# A nanobody against a bacterial sulfurtransferase

An arginine on a loop of the target, a bacterial sulfurtransferase, meets three nanobody side chains at once: a phenylalanine and two aspartates. Nearby, a target helix presents serines, valines and another arginine. Each effect below comes from comparing predicted complexes, so structures and outcomes alike are computed, not measured.

Target: MSDTMTPEELEQKLKGGNPPQVLDVRRKTDRESDPAMIPGAEWKDPEQVGEWGAALGSREVVVYCARGGSVSRSVQENLRQKNIDAKFIEGGLEAWKRSGRSVEKP

Starting nanobody: QVQLVESGGGLVRPGGSLRLSCAASGSISSFDSMGWYRQAPGKQRELVARIFDDGSTLYADSVKGRFTISRDNAKNAVYLQMNSLKPEDTAVYYCNAERESSSYTEYWGQGTQVTVSS

Structure prediction before any mutation:
Amino acid sequence: MSDTMTPEELEQKLKGGNPPQVLDVRRKTDRESDPAMIPGAEWKDPEQVGEWGAALGSREVVVYCARGGSVSRSVQENLRQKNIDAKFIEGGLEAWKRSGRSVEKP
Amino acid sequence: QVQLVESGGGLVRPGGSLRLSCAASGSISSFDSMGWYRQAPGKQRELVARIFDDGSTLYADSVKGRFTISRDNAKNAVYLQMNSLKPEDTAVYYCNAERESSSYTEYWGQGTQVTVSS
């Protein structure tokens, strides 16, 4: 099973009949420097993944951070230990924006 | 040419403490994050704790409140203070470091054994 998906794959899933829950897991400092978010995303503090991860429902989960690096991977690994099949976006928010896809400001 | 060297493992009784250390050999400026993984016999390697360059941390649920990760940026070193140890913490512990400047690069240590047994 893949641990990642591309921005294109996420966009296609968002158009489908059962879109995933998109979670922005950027550290607070990264959010403050660039407040833009993938449309419909909800921010979750990555330091608190143990708490909010336990409260996630059965909906498919996709997480992202700024560049798709260790923050996203570490969050995904924590969620996997809870038997949540989460994926993270390859290249994170940077890749989403570079592909020309739109963002929301909070 | 980056090598991560772990130390501080050993045998300890339940309820005891150990402090693991990991330092990079050679001259490098910094890592974007450093962390600890562990692998018990017959199990997959799992993330224990990670610390990022801004000081934020991420812990496995099973160790949160008992283990504390810290780093010394001047020494390119990461530490894991392990308190209230349990037999299920028995594993080989691996240091990990990441650099993501121009391209993503990951480094692993050789591992240090931690055994918690009466």

Numbering runs sequentially along each chain and follows no antibody scheme. The binder's CDR2 covers the loop arginine, Arg27, while its CDR3 lies by target Arg67 and Ser70. Each variant is built on the working design, the best found up to that point.

## Asp54 to Asn

Once Asp54 is changed to Asn, the predicted interaction with the target is severely undermined. The aspartate rests against target Arg27, forms a salt bridge with it and hydrogen-bonds to target Thr29. Asparagine is nearly the same shape but neutral, so the lost charge is the likely cause. The variant cannot be placed reliably on the target, and Asp54 stays.

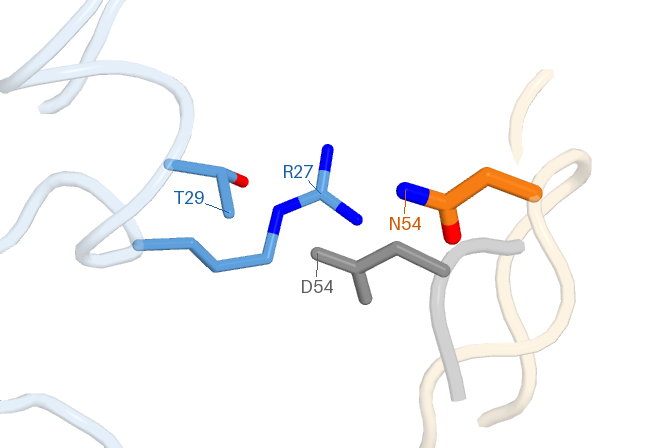
Asp54 to Asn beside Arg27 and Thr29, with the old side chain in gray, the new one in orange and target residues in blue. Here and below, any dashes link polar atoms that lie close in one sampled model; the text goes by what most predictions agree on, which may be fewer bonds.

## Ser33 to Thr

When you change Ser33 to Thr in the binder, predicted affinity falls sharply. This CDR1 serine hydrogen-bonds to target Ser70. Threonine keeps the hydroxyl but adds a methyl group, which may crowd the contact or turn the hydroxyl away. No dependable complex emerges to distinguish these possibilities, and the change is dropped.

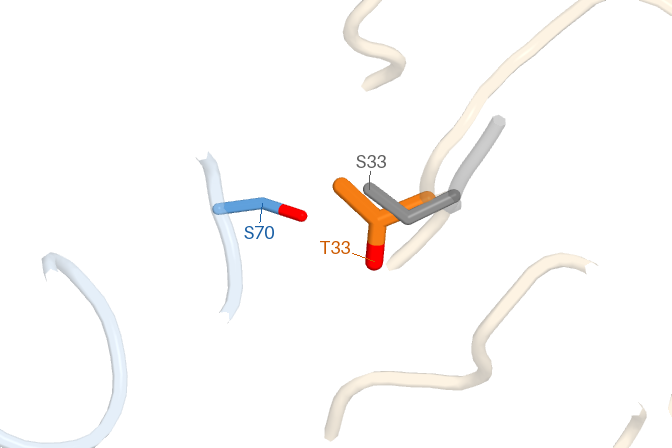
Ser33 to Thr near target Ser70, with the variant laid onto the earlier design's pose.

## Phe52 to Glu and Leu58 to Val

Swapped into the working design together, Phe52 to Glu and Leu58 to Val greatly impair modelled binding. In CDR2, Phe52 lies against target Arg27, Ser70 and Val71, and Leu58 against target Val49, Ser74 and Val75. Both changes remove nonpolar surface, which may be why the variant finds no clear seat. Their effects cannot be separated, and neither is kept.

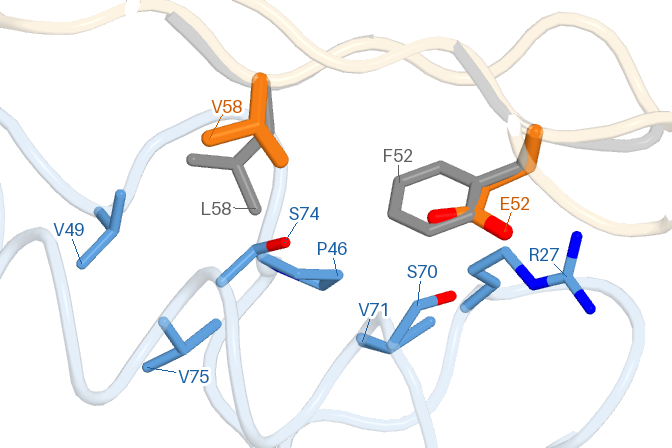
Phe52 to Glu and Leu58 to Val, laid onto the earlier design's pose among target residues including Arg27, Val49, Val71 and Val75.

## Phe52 to Met

Predicted affinity for the Phe52 to Met variant goes down steeply, and its placement on the target is uncertain. Methionine is hydrophobic, but it offers a flexible chain where target Arg27, Ser70 and Val71 previously met a rigid ring. Aromatic faces pair well with arginine, so the ring itself probably matters. Phe52 remains.

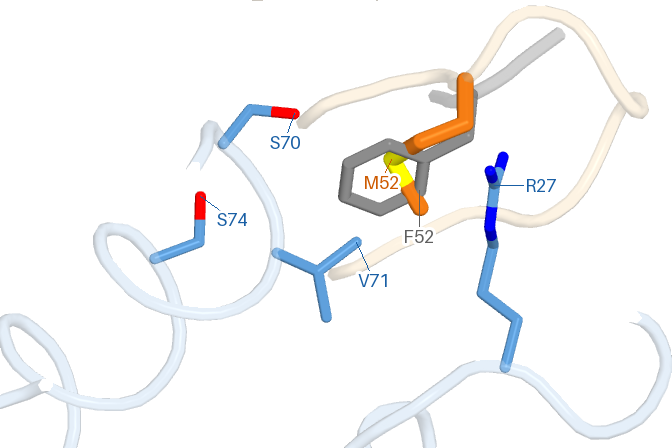
Phe52 to Met with target Arg27, Ser70, Val71 and Ser74.

## Ser56 to Asp and Tyr104 to Leu

With Ser56 to Asp and Tyr104 to Leu in place, computed binding is far weaker than for the working design. Ser56 in CDR2 touches target Glu47, while Tyr104 in CDR3 only grazes target Arg73. An aspartate could repel Glu47, but the new contacts are unresolved and the leucine may also contribute. Both changes are discarded.

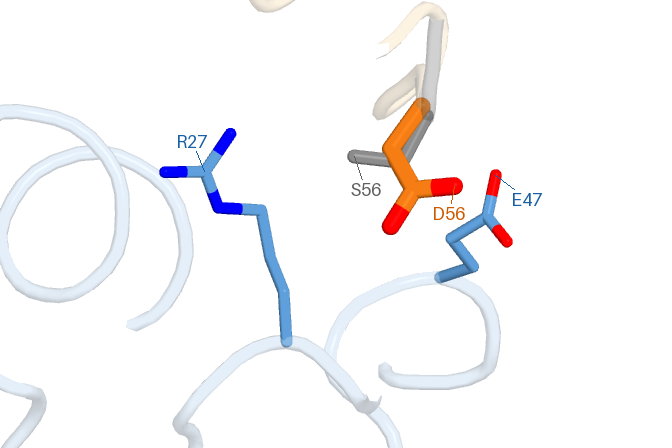
Ser56 to Asp near target Arg27 and Glu47, with the variant laid onto the earlier design's pose.

## Asp53 to Asn

With Asp53 changed to Asn, the binder is predicted to hold the target much less tightly. Asp53 supplies CDR2's other salt bridge to target Arg27, and its neutral counterpart yields no well-defined complex. As at position 54, an amide appears to be a poor substitute for a carboxylate. Asp53 is retained.

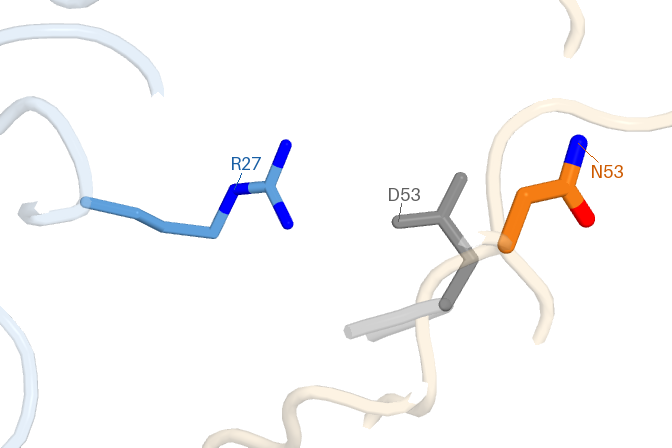
Asp53 to Asn beside target Arg27.

## Leu58 to Phe

Once Leu58 is changed to Phe, the modelled interaction is badly weakened. Leucine fits against target Val49, Ser74 and Val75, whereas the variant has no trustworthy bound arrangement. Both side chains are nonpolar, which suggests that the ring is too large or too rigid for this patch. The starting sequence is still the working design.

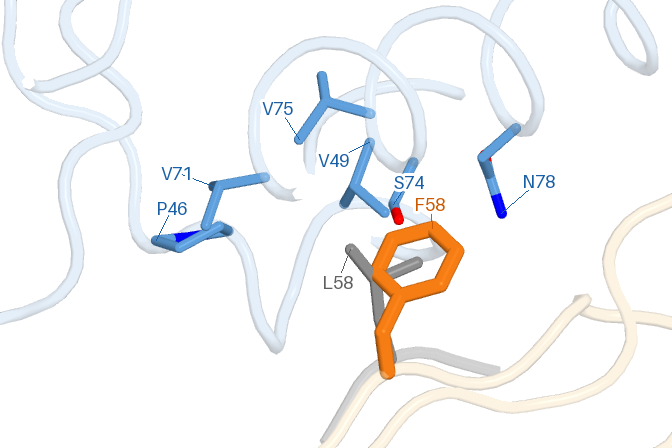
Leu58 to Phe among target Pro46, Val49, Val71, Ser74, Val75 and Asn78.

## Glu98 to Met

When you change Glu98 to Met, predicted affinity rises. The CDR3 glutamate touches target Ser70 and hydrogen-bonds to it. Methionine gives up that bond, but lies against both Ser70 and target Arg73. Arginine has a hydrocarbon stem beneath its charged tip, and a long, pliable, nonpolar neighbor may suit it well. Met98 enters the working design.

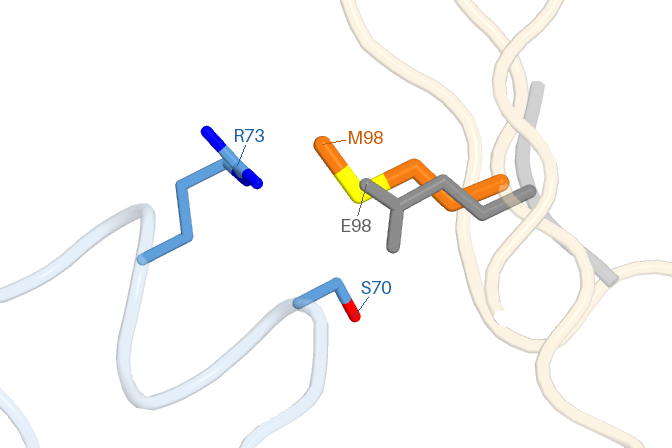
Glu98 to Met with target Ser70 and Arg73.

## Tyr104 to Phe

Swapped into the working design, the Tyr104 to Phe change boosts predicted binding. With Met98 present, Tyr104 leans on target Arg73 and hydrogen-bonds to it. Phenylalanine loses the bond, stays against Arg73 and also reaches target Gly69, while binder Glu100 gains contact with target Ser70. Removing the hydroxyl may let CDR3 settle more comfortably. Phe104 is carried forward.

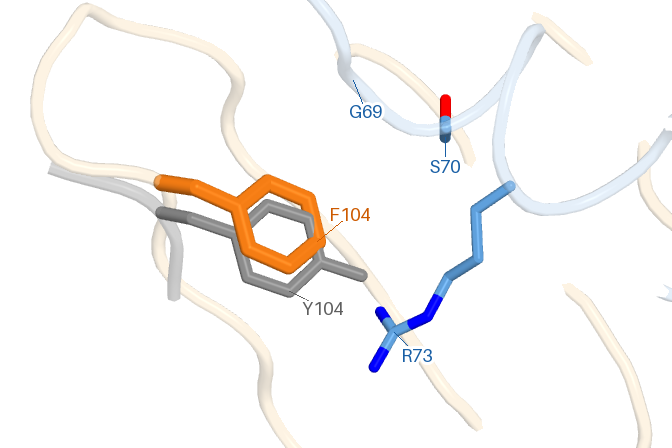
Tyr104 to Phe with target Gly69, Ser70 and Arg73.

## Glu100 to Asp

Predicted affinity for the Glu100 to Asp variant goes up. Either CDR3 acid sits against target Gly69 and Ser70 and hydrogen-bonds to the serine's backbone and side chain. The shorter aspartate loses a salt bridge to target Arg67, so the contacts alone do not explain the gain. It may simply be cheaper to hold still, having fewer rotatable bonds. Asp100 is adopted.

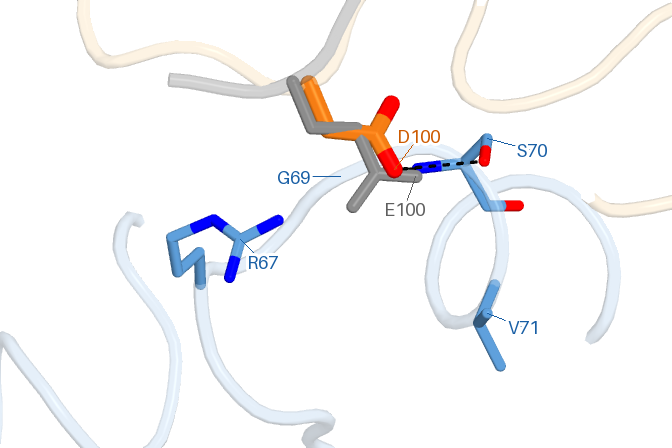
Glu100 to Asp with target Arg67, Gly69, Ser70 and Val71.

## Ser33 to Phe and Arg50 to Lys

With Ser33 to Phe and Arg50 to Lys in place, binding is expected to be far weaker than for the working design. Ser33 hydrogen-bonds to target Ser70, and Arg50 in CDR2 to target Ser74. Phenylalanine replaces a hydroxyl with bulk, while lysine has less reach and fewer donor groups than arginine. Either could account for the lack of a convincing complex, and neither is kept.

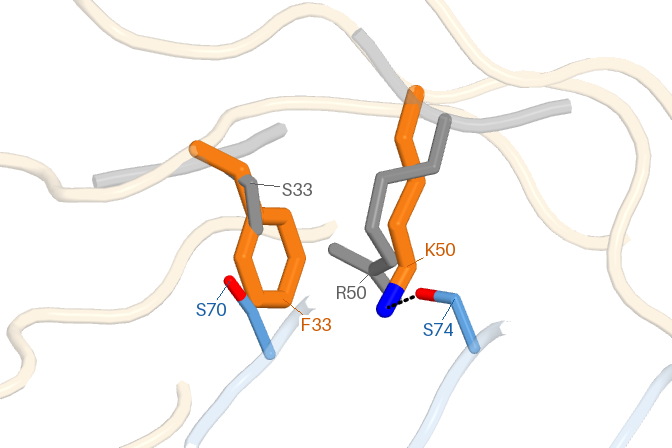
Ser33 to Phe and Arg50 to Lys with target Ser70 and Ser74.

## Met98 to Glu

With Met98 changed back to Glu, the binder is predicted to bind less tightly. Methionine rests on target Ser70 and Arg73, whereas glutamate now hydrogen-bonds to the first and forms a salt bridge with the second. Meanwhile, binder Asp100 pairs with target Arg67 and loses its Ser70 hydrogen bonds and Gly69 contact. The two acids may be competing for the same serine, at a cost that the new salt bridges do not repay. Met98 stays.

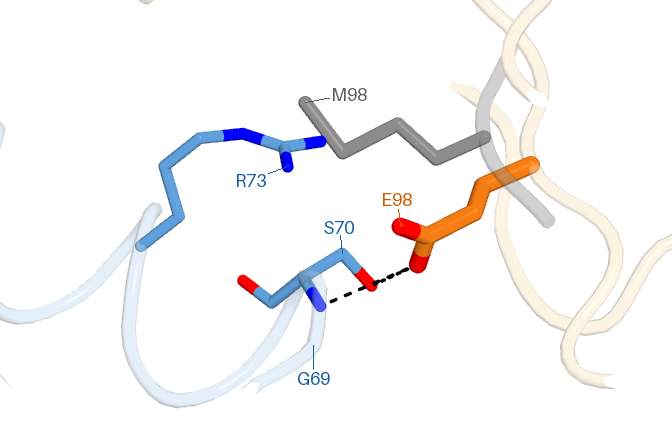
Met98 to Glu with target Gly69, Ser70 and Arg73.

## Leu58 to Ile and Ser102 to Arg

Once Leu58 is changed to Ile and Ser102 to Arg, the computed interaction is strengthened. Isoleucine keeps contact with target Ser74 and trades Val49 and Val75 for Pro46. In CDR3, Ser102 has no consistent partner, and its replacement comes near target Arg98, a like-charge approach that would ordinarily be unfavorable. These contacts offer no clear explanation, and neither change can be credited alone. Both join the working design.

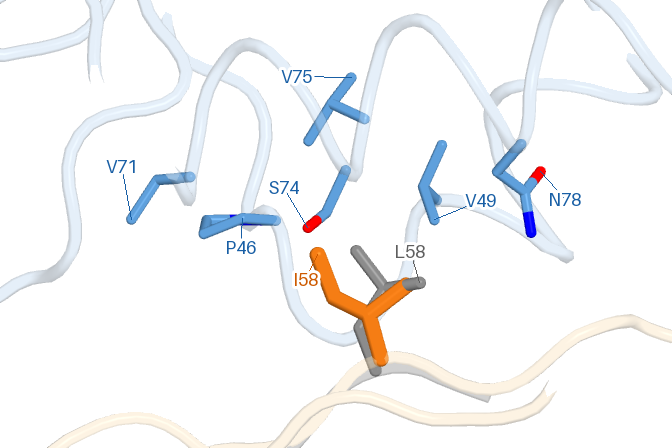
Leu58 to Ile among target Pro46, Val49, Val71, Ser74, Val75 and Asn78.

## Met98 to Leu

When you change Met98 to Leu, predicted affinity falls. Leucine still touches target Ser70 but no longer reaches Arg73, which instead forms a salt bridge with binder Glu106. Binder Asp100 also loses its packing against Ser70. Taken with the glutamate results, this suggests that the position benefits from methionine's length as well as its nonpolar character. Met98 is retained.

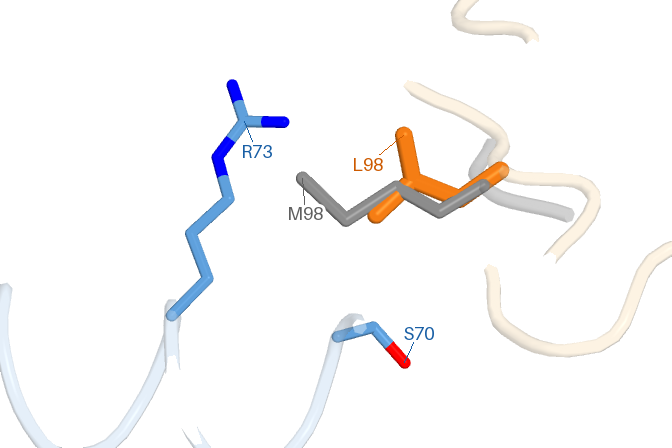
Met98 to Leu with target Ser70 and Arg73.

## Phe104 to Glu

Swapped into the working design, the Phe104 to Glu change leaves modelled binding essentially unaltered. The ring's contact with target Arg73 disappears, and glutamate merely brushes target Gly68, Gly69 and Ser70. Arg73 gains a hydrogen bond to the binder's framework Tyr37, which may compensate, although it also nears the like charge of binder Arg50. The working design keeps Phe104.

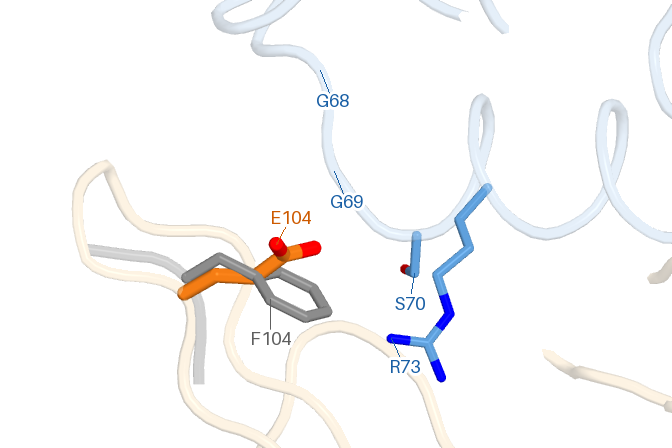
Phe104 to Glu with target Gly68, Gly69, Ser70 and Arg73.

## Asp53 to Glu

Predicted affinity for the Asp53 to Glu variant stays about the same. Both acids form the salt bridge to target Arg27. Set beside the large loss with asparagine, this implies that charge matters more here than exact length. Asp53 remains in place.

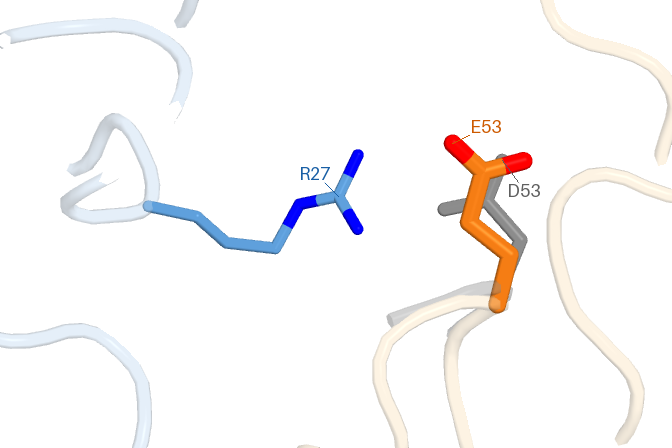
Asp53 to Glu beside target Arg27.

## Ser56 to Asp

With Ser56 to Asp in place, this time alone, predicted binding is weaker than for the working design. Like serine, aspartate touches target Glu47, and it adds contact with target Arg27. However, it brings a negative charge close to the Glu47 carboxylate, and that repulsion probably outweighs the added contact. Ser56 is kept.

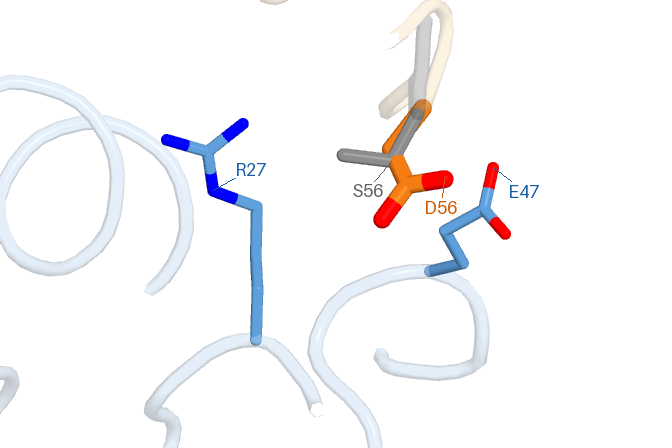
Ser56 to Asp with target Arg27 and Glu47.

## Phe104 to Asp

With Phe104 changed to Asp, the binder is expected to bind about as tightly as before. Aspartate gives up the contact with target Arg73 and finds no lasting partner. Arg73 again bonds to binder Tyr37 and approaches binder Arg50, while framework Asp61 gains a hydrogen bond to target Asn78. The ring thus seems dispensable in this setting, but the change brings no advantage and Phe104 stays.

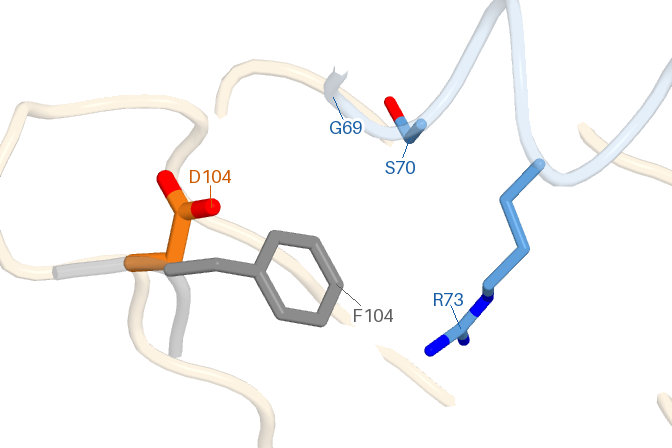
Phe104 to Asp with target Gly69, Ser70 and Arg73.

## The final design

The best design overall combines Leu58 to Ile, Glu98 to Met, Glu100 to Asp, Ser102 to Arg and Tyr104 to Phe. Its predicted binding is far stronger than that of the starting nanobody, and its interface is modelled with confidence.

Final nanobody: QVQLVESGGGLVRPGGSLRLSCAASGSISSFDSMGWYRQAPGKQRELVARIFDDGSTIYADSVKGRFTISRDNAKNAVYLQMNSLKPEDTAVYYCNAMRDSRSFTEYWGQGTQVTVSS

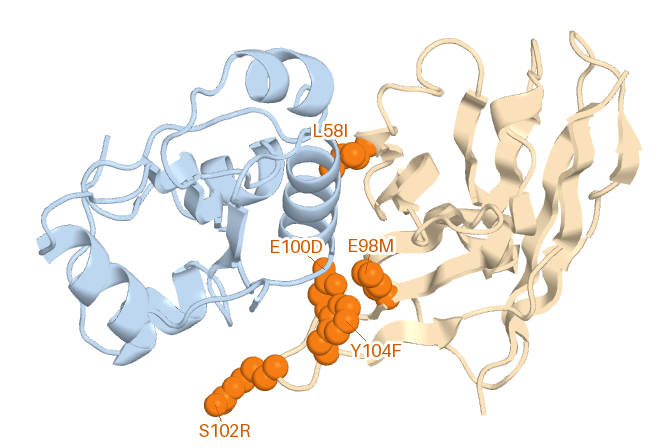
The whole final complex, with the target in pale blue, the binder in pale orange and the side chains that differ from the start as orange spheres.

## What this target wants from a binder

Around target Arg27, the predictions favor an aromatic ring at binder position 52 and negative charges at both 53 and 54, with either acid serving at 53. They also favor a small, neutral serine at 56, beside target Glu47, and another at 33, bonded to target Ser70. Position 58 accommodates leucine or isoleucine, though isoleucine is seen only together with Arg102.

Along the target helix, the favored CDR3 has a long, nonpolar methionine at 98, spanning Ser70 and Arg73, and a short aspartate at 100, hydrogen-bonded to Ser70. Position 104 is more permissive: phenylalanine is preferred to tyrosine, yet either acid matches it in the final design. Binder Tyr37, Leu47, Arg50 and Asp61 extend the interface to target Ser74, Glu77 and Lys82, but no variant isolates their contributions.

The predictions argue against neutralizing either acid at Arg27, replacing the ring at 52, enlarging Ser33, placing phenylalanine at 58 or aspartate at 56, and exchanging Met98 for glutamate or leucine. They favor charge pairing at target Arg27, whereas around target Ser70 and Arg73 they favor close fit over additional salt bridges.